The target is the bacterial ATP-dependent Clp protease adapter protein ClpS.

Target sequence: MSKQKELFANEEIAEAEKTKLQPPPMYKVVLNNDDYTPMEFVVEVLQKFFGMDLDKATQVMLSVHYSGKGVCGTFTAEIAETKVVQVNTYARNNEHPLLCTMEKA

Starting nanobody, numbered sequentially along the chain: EVQLVESGGGLVQPGRSLTLSCAASGSISSIALMGWYRQAPGKQRELVAAIVRSVGYYADSVKGRFTISRDNAKNSIYLQMNSLRPEDTALYYCARLGFFKYEPTYWGQGTQVTVSS

Computed backbone of the complex, before any changes:
């Protein structure tokens, strides 16, 4: 009984340490298309919060418009969460329904 | 109001190239969304390529083969179509889309492209 529990505990510790050696999960931050947010506002968001130049921001904006989604960047969970909050707050403060989300990369 | 006139369509063999042109009769802003669409018989009209300023966007089926461009001095946009395939056979339309959905879209009359051996 106690030796068997010790063996199961050691297997669980080894599995946990193996998991810790894996790189952290990464998340895509995406903008989602809607019928009301102006295209130039989407470009502004991409430049302001993701550091894109005008040409790159325009490219991502067109992907949002025609494909329904545009990937803004890939980040660790904590950074991705911060970006999502910043963008959505900015959009609502400017009275736009633009929705920023994150998804596992 | 803008009138759009396409030209450059025709019958070509597979693997060849064509350049489509679209001339606008009224002024078009460099920030206006311009595009090429196509409609094959029995299919819905689909986006081929779009351009805002100098930035192009392409449908997956034409990426790497087609290039959209604009010449603001000539008030025109172009579609360079390389490595043409029979599946590219369609009526090709030039369009100017509004910046917002409530703005009207202006369509040209279309120019036929037929790719056949």
């Amino acid at each position: 009984m106690s030796k068997q529990k010790e063996l199961f505990a050691n297997e669980e510790i080894a599995e946990a340490e193996k998991t810790k050696l894996q790189p952290p999960p990464m998340y895509k931050v995406v903008l989602n298309n809607d019928d009301y947010t102006p295209m130039e506002f989407v470009v502004e968001v991409l430049q302001k919060f993701f550091g894109m130049d005008l040409d790159k921001a325009t490219q991502v904006m067109l992907s949002v418009h025609y494909s329904g989604k545009g990937v803004c960047g890939t980040f660790t969970a904590e950074i991705a969460e911060t970006k999502v909050v910043q963008v959505n707050t900015y959009a609502r403060n400017n009275e736009h329904p633009l929705l920023c989300t994150m998804e596992k990369a | 109001e803008v009138q759009l006139v396409e030209s450059g369509g025709g019958l070509v063999q597979p693997g060849r190239s064509l350049t489509l042109s679209c001339a606008a009769s009224g002024s078009i802003s460099s920030i206006a969304l311009m595009g090429w669409y196509r409609q094959a018989p029995g299919k819905q009209r689909e986006l081929v390529a779009a351009i805002v300023r100098s930035v192009g966007y392409y449908a997956d089926s034409v990426k790497g083969r087609f290039t959209i461009s604009r010449d603001n001095a000539k008030n025109s946009i172009y579609l360079q179509m390389n490595s043409l395939r029979p599946e590219d056979t369609a009526l090709y339309y030039c369009a100017r889309l509004g910046f917002f959905k409530y703005e009207p879209t202006y369509w040209g009359q279309g120019t036929q492209v037929t790719v056949s051996s």

All structures and binding changes described here are computed predictions, not laboratory measurements.

The first variant carries L33G in CDR1 and is predicted to bind better than the starting design. The binder's L33 rests against target M39, whereas glycine has no side chain and makes no lasting contact. In CDR3, L97 now reaches target Y66, while F99 stops packing against target M39. Removing the leucine may let that loop settle differently, so a substitution has to be read together with its neighbours. This variant becomes the baseline, the best design so far and the one on which further substitutions are made.

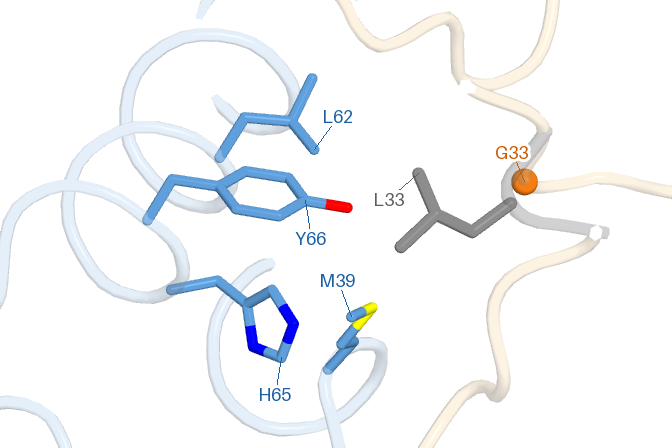
L33G near target M39, L62, H65 and Y66, with the old side chain in gray, the new one in orange and target residues in blue. These views use one predicted model apiece and draw its polar contacts as dashes; the discussion ignores those that don't recur across predictions.

One would expect the variant combining G33L with L97F and R99 in place of phenylalanine (F99R) to bind more tightly than the baseline. The restored L33 touches target M39 and Y66, and position 97 trades target Y66 for H65. R99 has no stable partner, where F99 had a backbone hydrogen bond to target M39. Elsewhere, the binder's framework Y37 gains a hydrogen bond to target Y66, and its K101 and Y102 meet target M39 and D35, respectively. The broader interface may explain the gain, but no single substitution can take the credit. All three are carried forward.

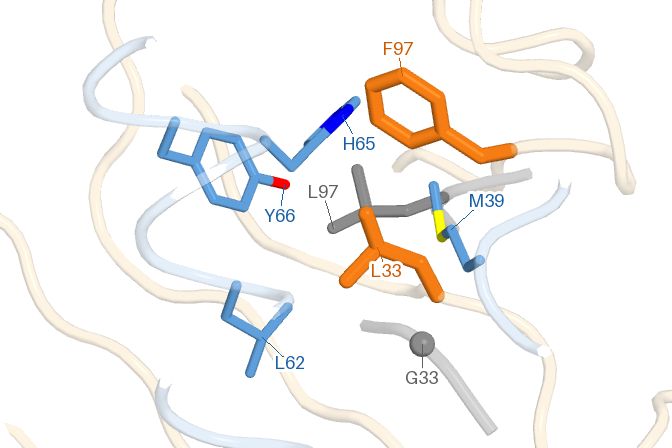
G33L and L97F beside target M39, L62, H65 and Y66.

For V52A in CDR2 with Y102D in CDR3, the affinity prediction is a steep decline from the baseline. Beforehand, V52 lies against target T58 and Y102 against target D35; afterwards, the binder cannot be placed reliably. Alanine may leave a gap, and aspartate may be repelled by D35, but the two effects cannot be separated. Neither substitution is kept.

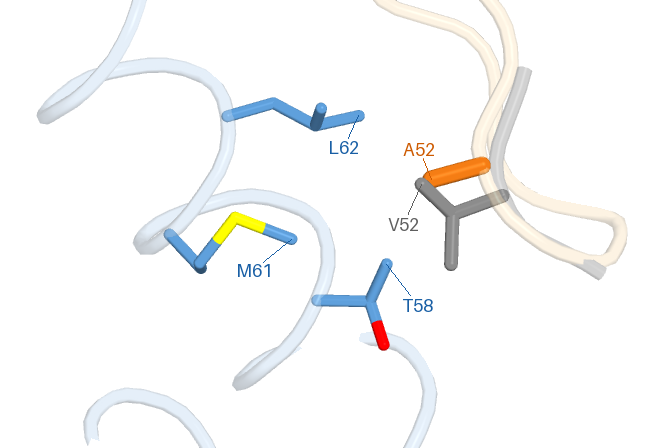
V52A with target T58, M61 and L62.

With R53Q and K101R, the modelled complex is likely looser than the baseline's. In CDR2, R53 leans on target L54 and hydrogen-bonds to target T58, while the shorter glutamine only grazes L54. Arginine at 101 keeps the lysine's hydrogen bond to target N33 and adds others to target H65 and the backbone of D34 and T37. The loss at 53 may outweigh these additions, although neither substitution is tested alone. The baseline stays.

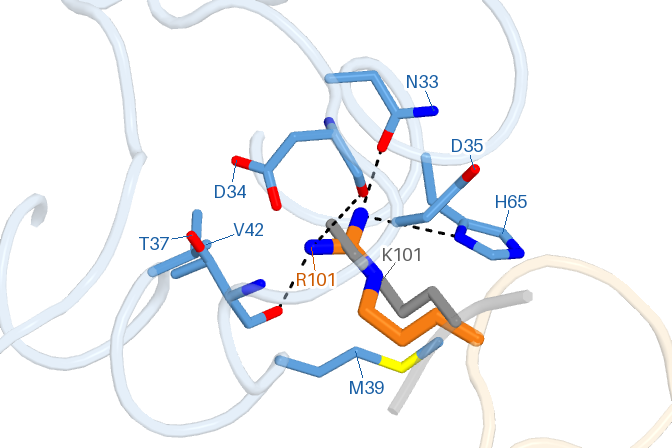
K101R among target N33, D34, T37, M39 and H65.

Y57R together with R99S seems to diminish predicted affinity greatly. The binder's Y57, in CDR2, lies against L62 and Y66 on a target helix and hydrogen-bonds to target S67, whereas R99 has no regular contact. The variant yields no trustworthy arrangement of the complex. Losing the tyrosine is the more plausible cause, since it has more contacts to give up, and the pair is set aside.

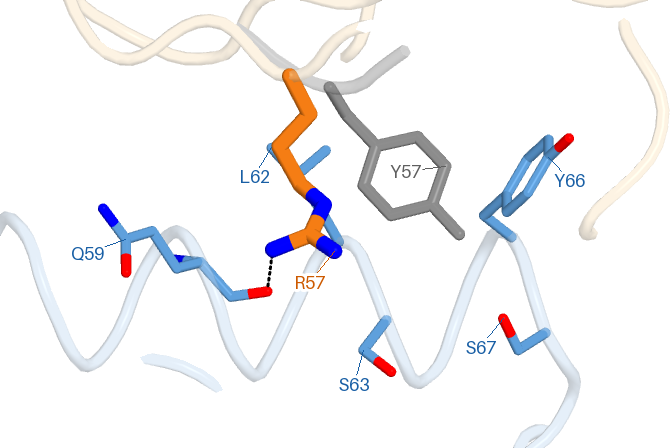
Y57R alongside target L62, S63, Y66 and S67.

Versus the baseline, Y57W alone is predicted to bind far worse. Locally, tryptophan looks like a fair replacement, still touching target L62 and Y66 and hydrogen-bonding to S67. Farther away, however, binder Y37 loses its hydrogen bond to target Y66, F97 leaves target H65, and K101 leaves target M39. The larger ring may preserve its own contacts by shifting the rest of the binder. Y57 is retained.

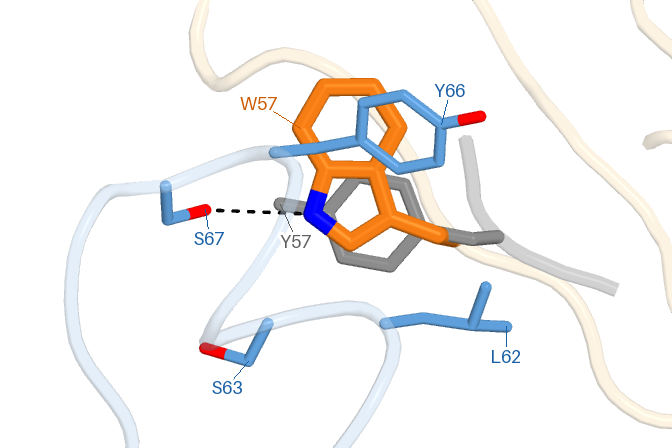
Y57W against target L62, S63, Y66 and S67.

The CDR3 variant F100T would be expected to hold the target more tightly than the baseline does. It exchanges a large hydrophobic ring for a small polar side chain. Neither residue touches the target consistently in this comparison, so the contacts do not explain the gain. T100 joins the baseline.

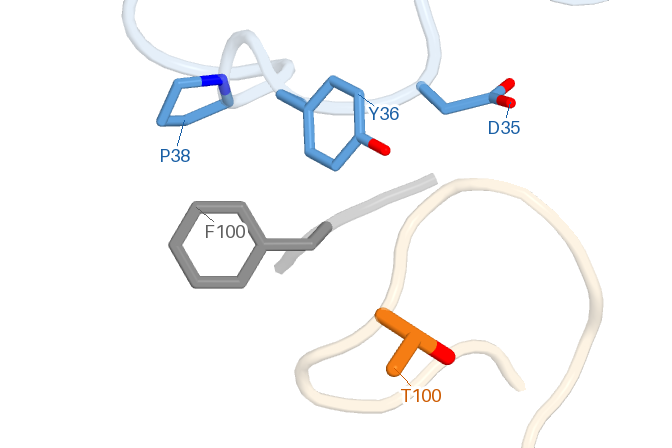
F100T near target D35, Y36 and P38.

For Y102L, predicted affinity shows no real departure from the baseline. Leucine sits against D35 in a target loop just as tyrosine does, which suggests that this contact needs neither an aromatic ring nor a hydroxyl. The baseline keeps Y102.

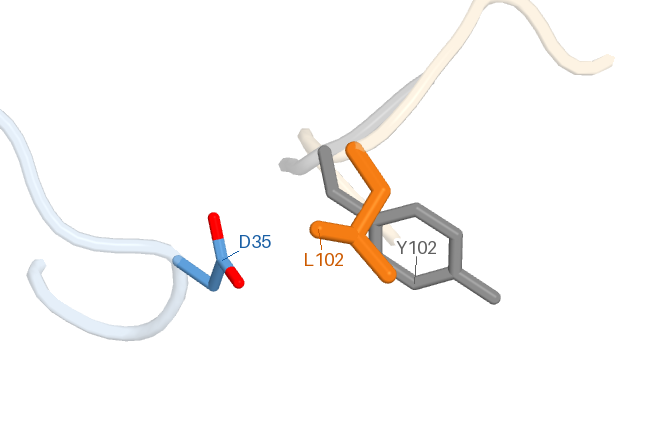
Y102L next to target D35.

The computed complex with I31T, in CDR1, is likely tighter than with the baseline. Both isoleucine and threonine only brush target E40. A small polar residue may be more comfortable beside a carboxylate, but no new contact accounts for the result. T31 is carried forward.

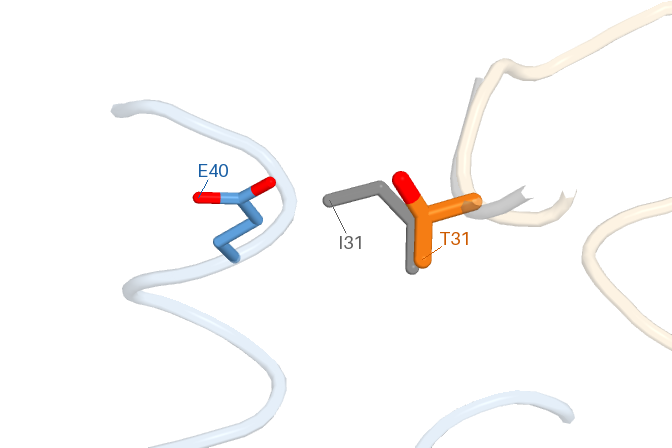
I31T next to target E40.

Combining S54D, Y57P and K101F appears to cut predicted affinity sharply. In the baseline, S54 skims target D55, and Y57 covers target L62, S63 and Y66 while bonding to S67. K101 hydrogen-bonds to target N33 and the backbone of D34 and T37, and lies against target D35, M39 and H65. The variant has no dependable binding position, and each substitution could contribute: aspartate brings like charges together, proline removes the aromatic ring and constrains the backbone, and phenylalanine cannot donate side-chain hydrogen bonds. None is adopted.

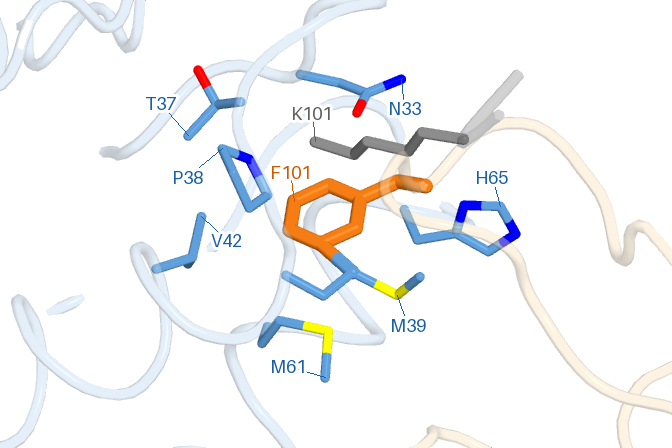
K101F among target N33, T37, M39 and H65.

Compared with the baseline, Y57E is predicted to bind far worse. Where tyrosine spans target L62, S63, Y66 and S67, glutamate leaves the placement of the whole binder uncertain. A charged, flexible side chain is probably a poor cover for the largely nonpolar surface of L62 and Y66. The baseline is unchanged.

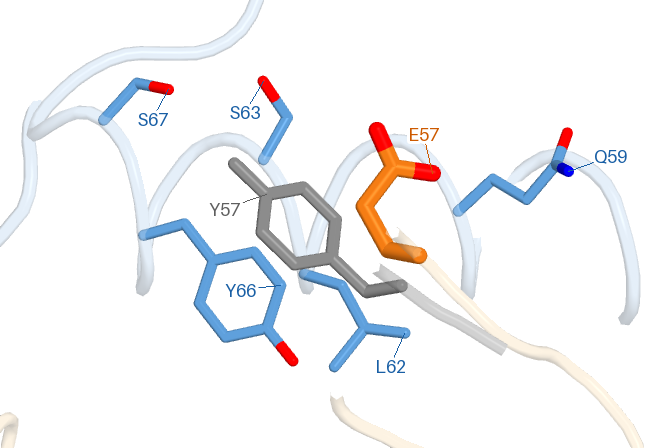
Y57E alongside target L62, S63, Y66 and S67.

One would expect R99Y to bind more weakly than the baseline. Neither arginine nor tyrosine at this CDR3 position holds a persistent contact with the target, so the contacts offer no explanation. This variant is not carried forward.

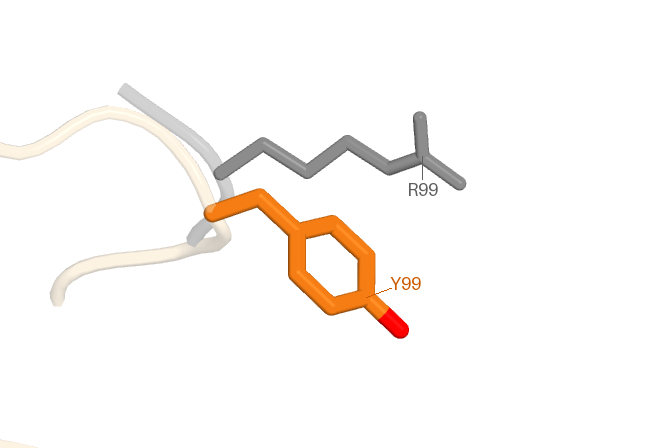
R99Y, with no target residue close enough to be drawn.

For F97V together with R99Y, the affinity prediction is an improvement over the baseline. F97 lies against target M39 and H65, whereas the smaller valine only just reaches target Y66. Y99, unlike the arginine, settles against target P38, M39, M61 and H65. Binder T100 and K101 both meet target Y36, and K101 forms a backbone-to-backbone hydrogen bond with target D35. In exchange, K101 loses its bond to target N33, and binder L33 leaves target M39 and L62.

This variant differs from R99Y alone only at position 97. A reasonable inference is that phenylalanine occupies the surface the tyrosine needs, and valine makes room. F97V is not tested with arginine at 99, so its value in that setting is unknown. Both substitutions enter the baseline.

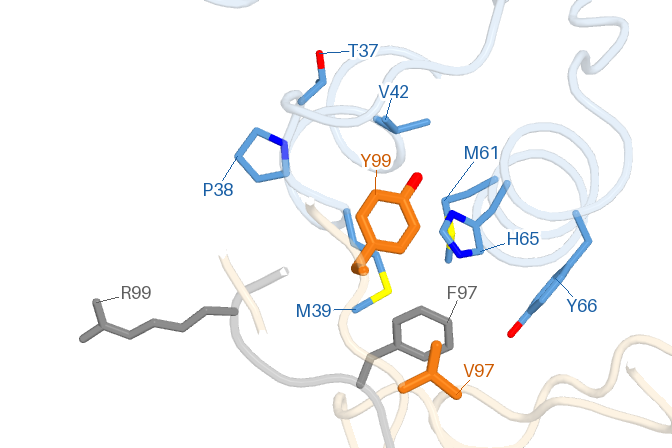
F97V and R99Y with target P38, M39, M61, H65 and Y66, the old binder laid onto the new pose.

With S54R, Y99M and K101M, the modelled complex is likely much looser than the baseline's. R54 forms a salt bridge with target D55, which serine hardly reaches. M99, however, keeps only M39 of the tyrosine's target partners. M101 retains the backbone bond to target D35 and the contact with Y36, but no longer packs against D35. Binder L33 and T100 pick up target M39 and P38, respectively. Losing the broad tyrosine contact may be the main cost, though it is not isolated, and the new salt bridge does not rescue the combination. The baseline stands.

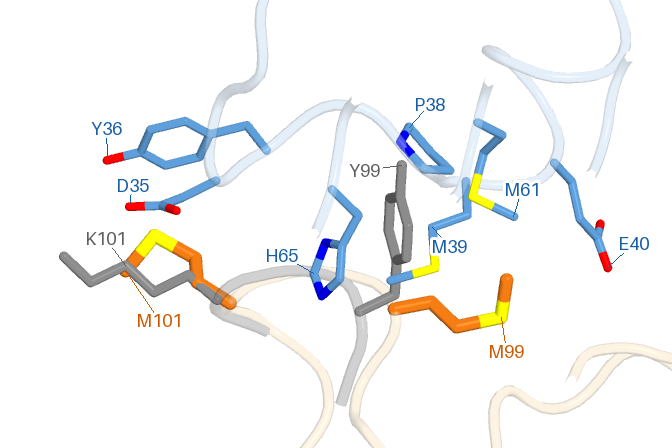
Y99M and K101M near target D35, Y36, P38, M39, M61 and H65.

G56L, in CDR2, seems to diminish computed affinity. Neither residue engages the target steadily, yet contacts shift elsewhere. Binder L33 moves from target Y66 to M39 and L62, A50 loses target Y66 while Y37 comes to rest against it, and V52 loses target T58. Glycine may permit a loop shape that leucine disfavours, altering how the binder sits. G56 stays.

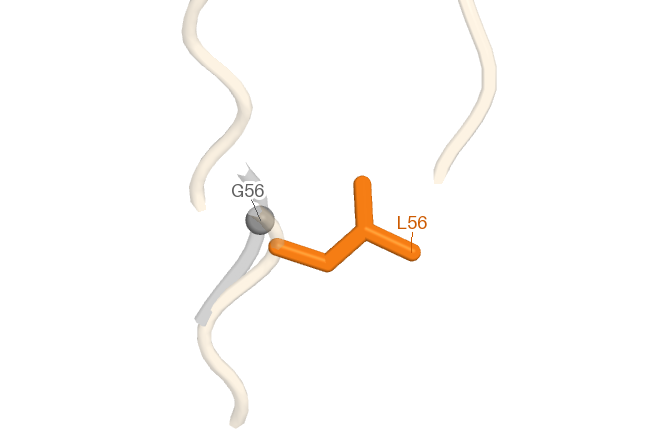
G56L, with no target residue near enough to appear.

Versus the baseline, K101L is predicted to bind about equally well. Leucine preserves both the backbone hydrogen bond to target D35 and the packing against target D35 and Y36. In this arrangement of CDR3, position 101 apparently works through its main chain and aliphatic carbons, with little need for a positive charge. The baseline keeps lysine.

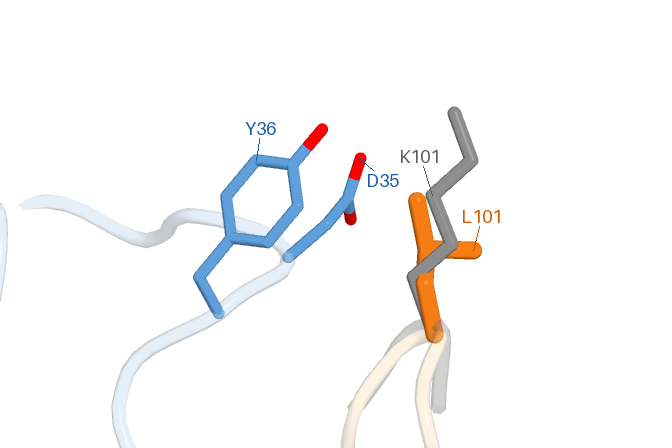
K101L beside target D35 and Y36.

The variant pairing Y57D with K101Y would be expected to bind far more weakly than the baseline. D57 touches only target L62, giving up the tyrosine's contacts with S63 and Y66 and its hydrogen bond to S67. Y101 keeps the backbone bond to target D35 and the contact with Y36, but loses the packing on D35. Given the result for Y57E, the short acidic residue at 57 is the likelier cause. Neither substitution is kept.

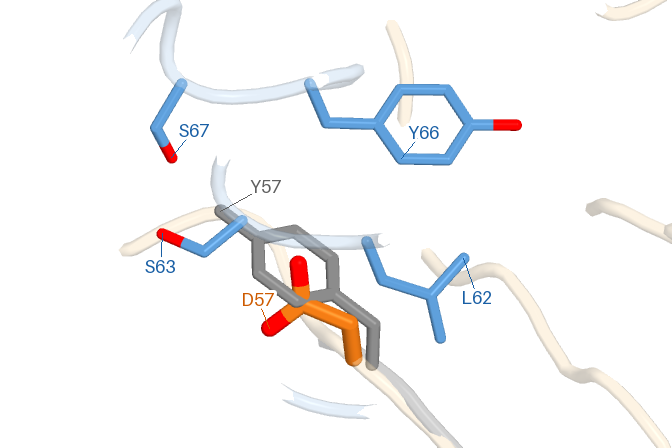
Y57D alongside target L62, S63, Y66 and S67.

The best design overall differs from the start by I31T, L97V, F99Y and F100T. It is predicted to bind far better than the starting nanobody, and its interface is modelled with confidence.

Final sequence: EVQLVESGGGLVQPGRSLTLSCAASGSISSTALMGWYRQAPGKQRELVAAIVRSVGYYADSVKGRFTISRDNAKNSIYLQMNSLRPEDTALYYCARVGYTKYEPTYWGQGTQVTVSS

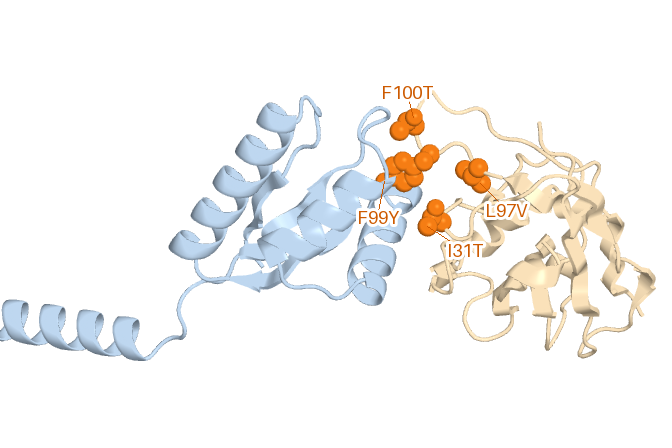
The whole final complex, with the target in pale blue, the binder in pale orange and the side chains that differ from the start as orange spheres.

The predictions favor a binder that covers both the helical surface of ClpS from L54 to S67 and the region from D35 to M39. On the helical surface, they favor tyrosine at binder position 57, lying across target L62, S63 and Y66 and hydrogen-bonding to S67. Binder L33, L47 and A50 surround target Y66 with nonpolar side chains, and Y37 adds a hydrogen bond. Binder V52, R53 and V55 cover the stretch around target T58. Valine at 52 and arginine at 53 look worth keeping, although each is changed only in combination.

In CDR3, the predictions favor tyrosine at 99 against target P38, M39, M61 and H65, paired with a small residue such as valine at 97. Position 101 supplies a backbone hydrogen bond to target D35 and accepts lysine or leucine, while 102 tolerates leucine in the setting tested. Threonine is preferred to the original hydrophobic residues at 31 and 100, for reasons the contacts leave open. The changes to avoid, on these predictions, are an acidic residue or a larger ring at 57, leucine in place of glycine at 56, and a bulky phenylalanine at 97 alongside tyrosine at 99.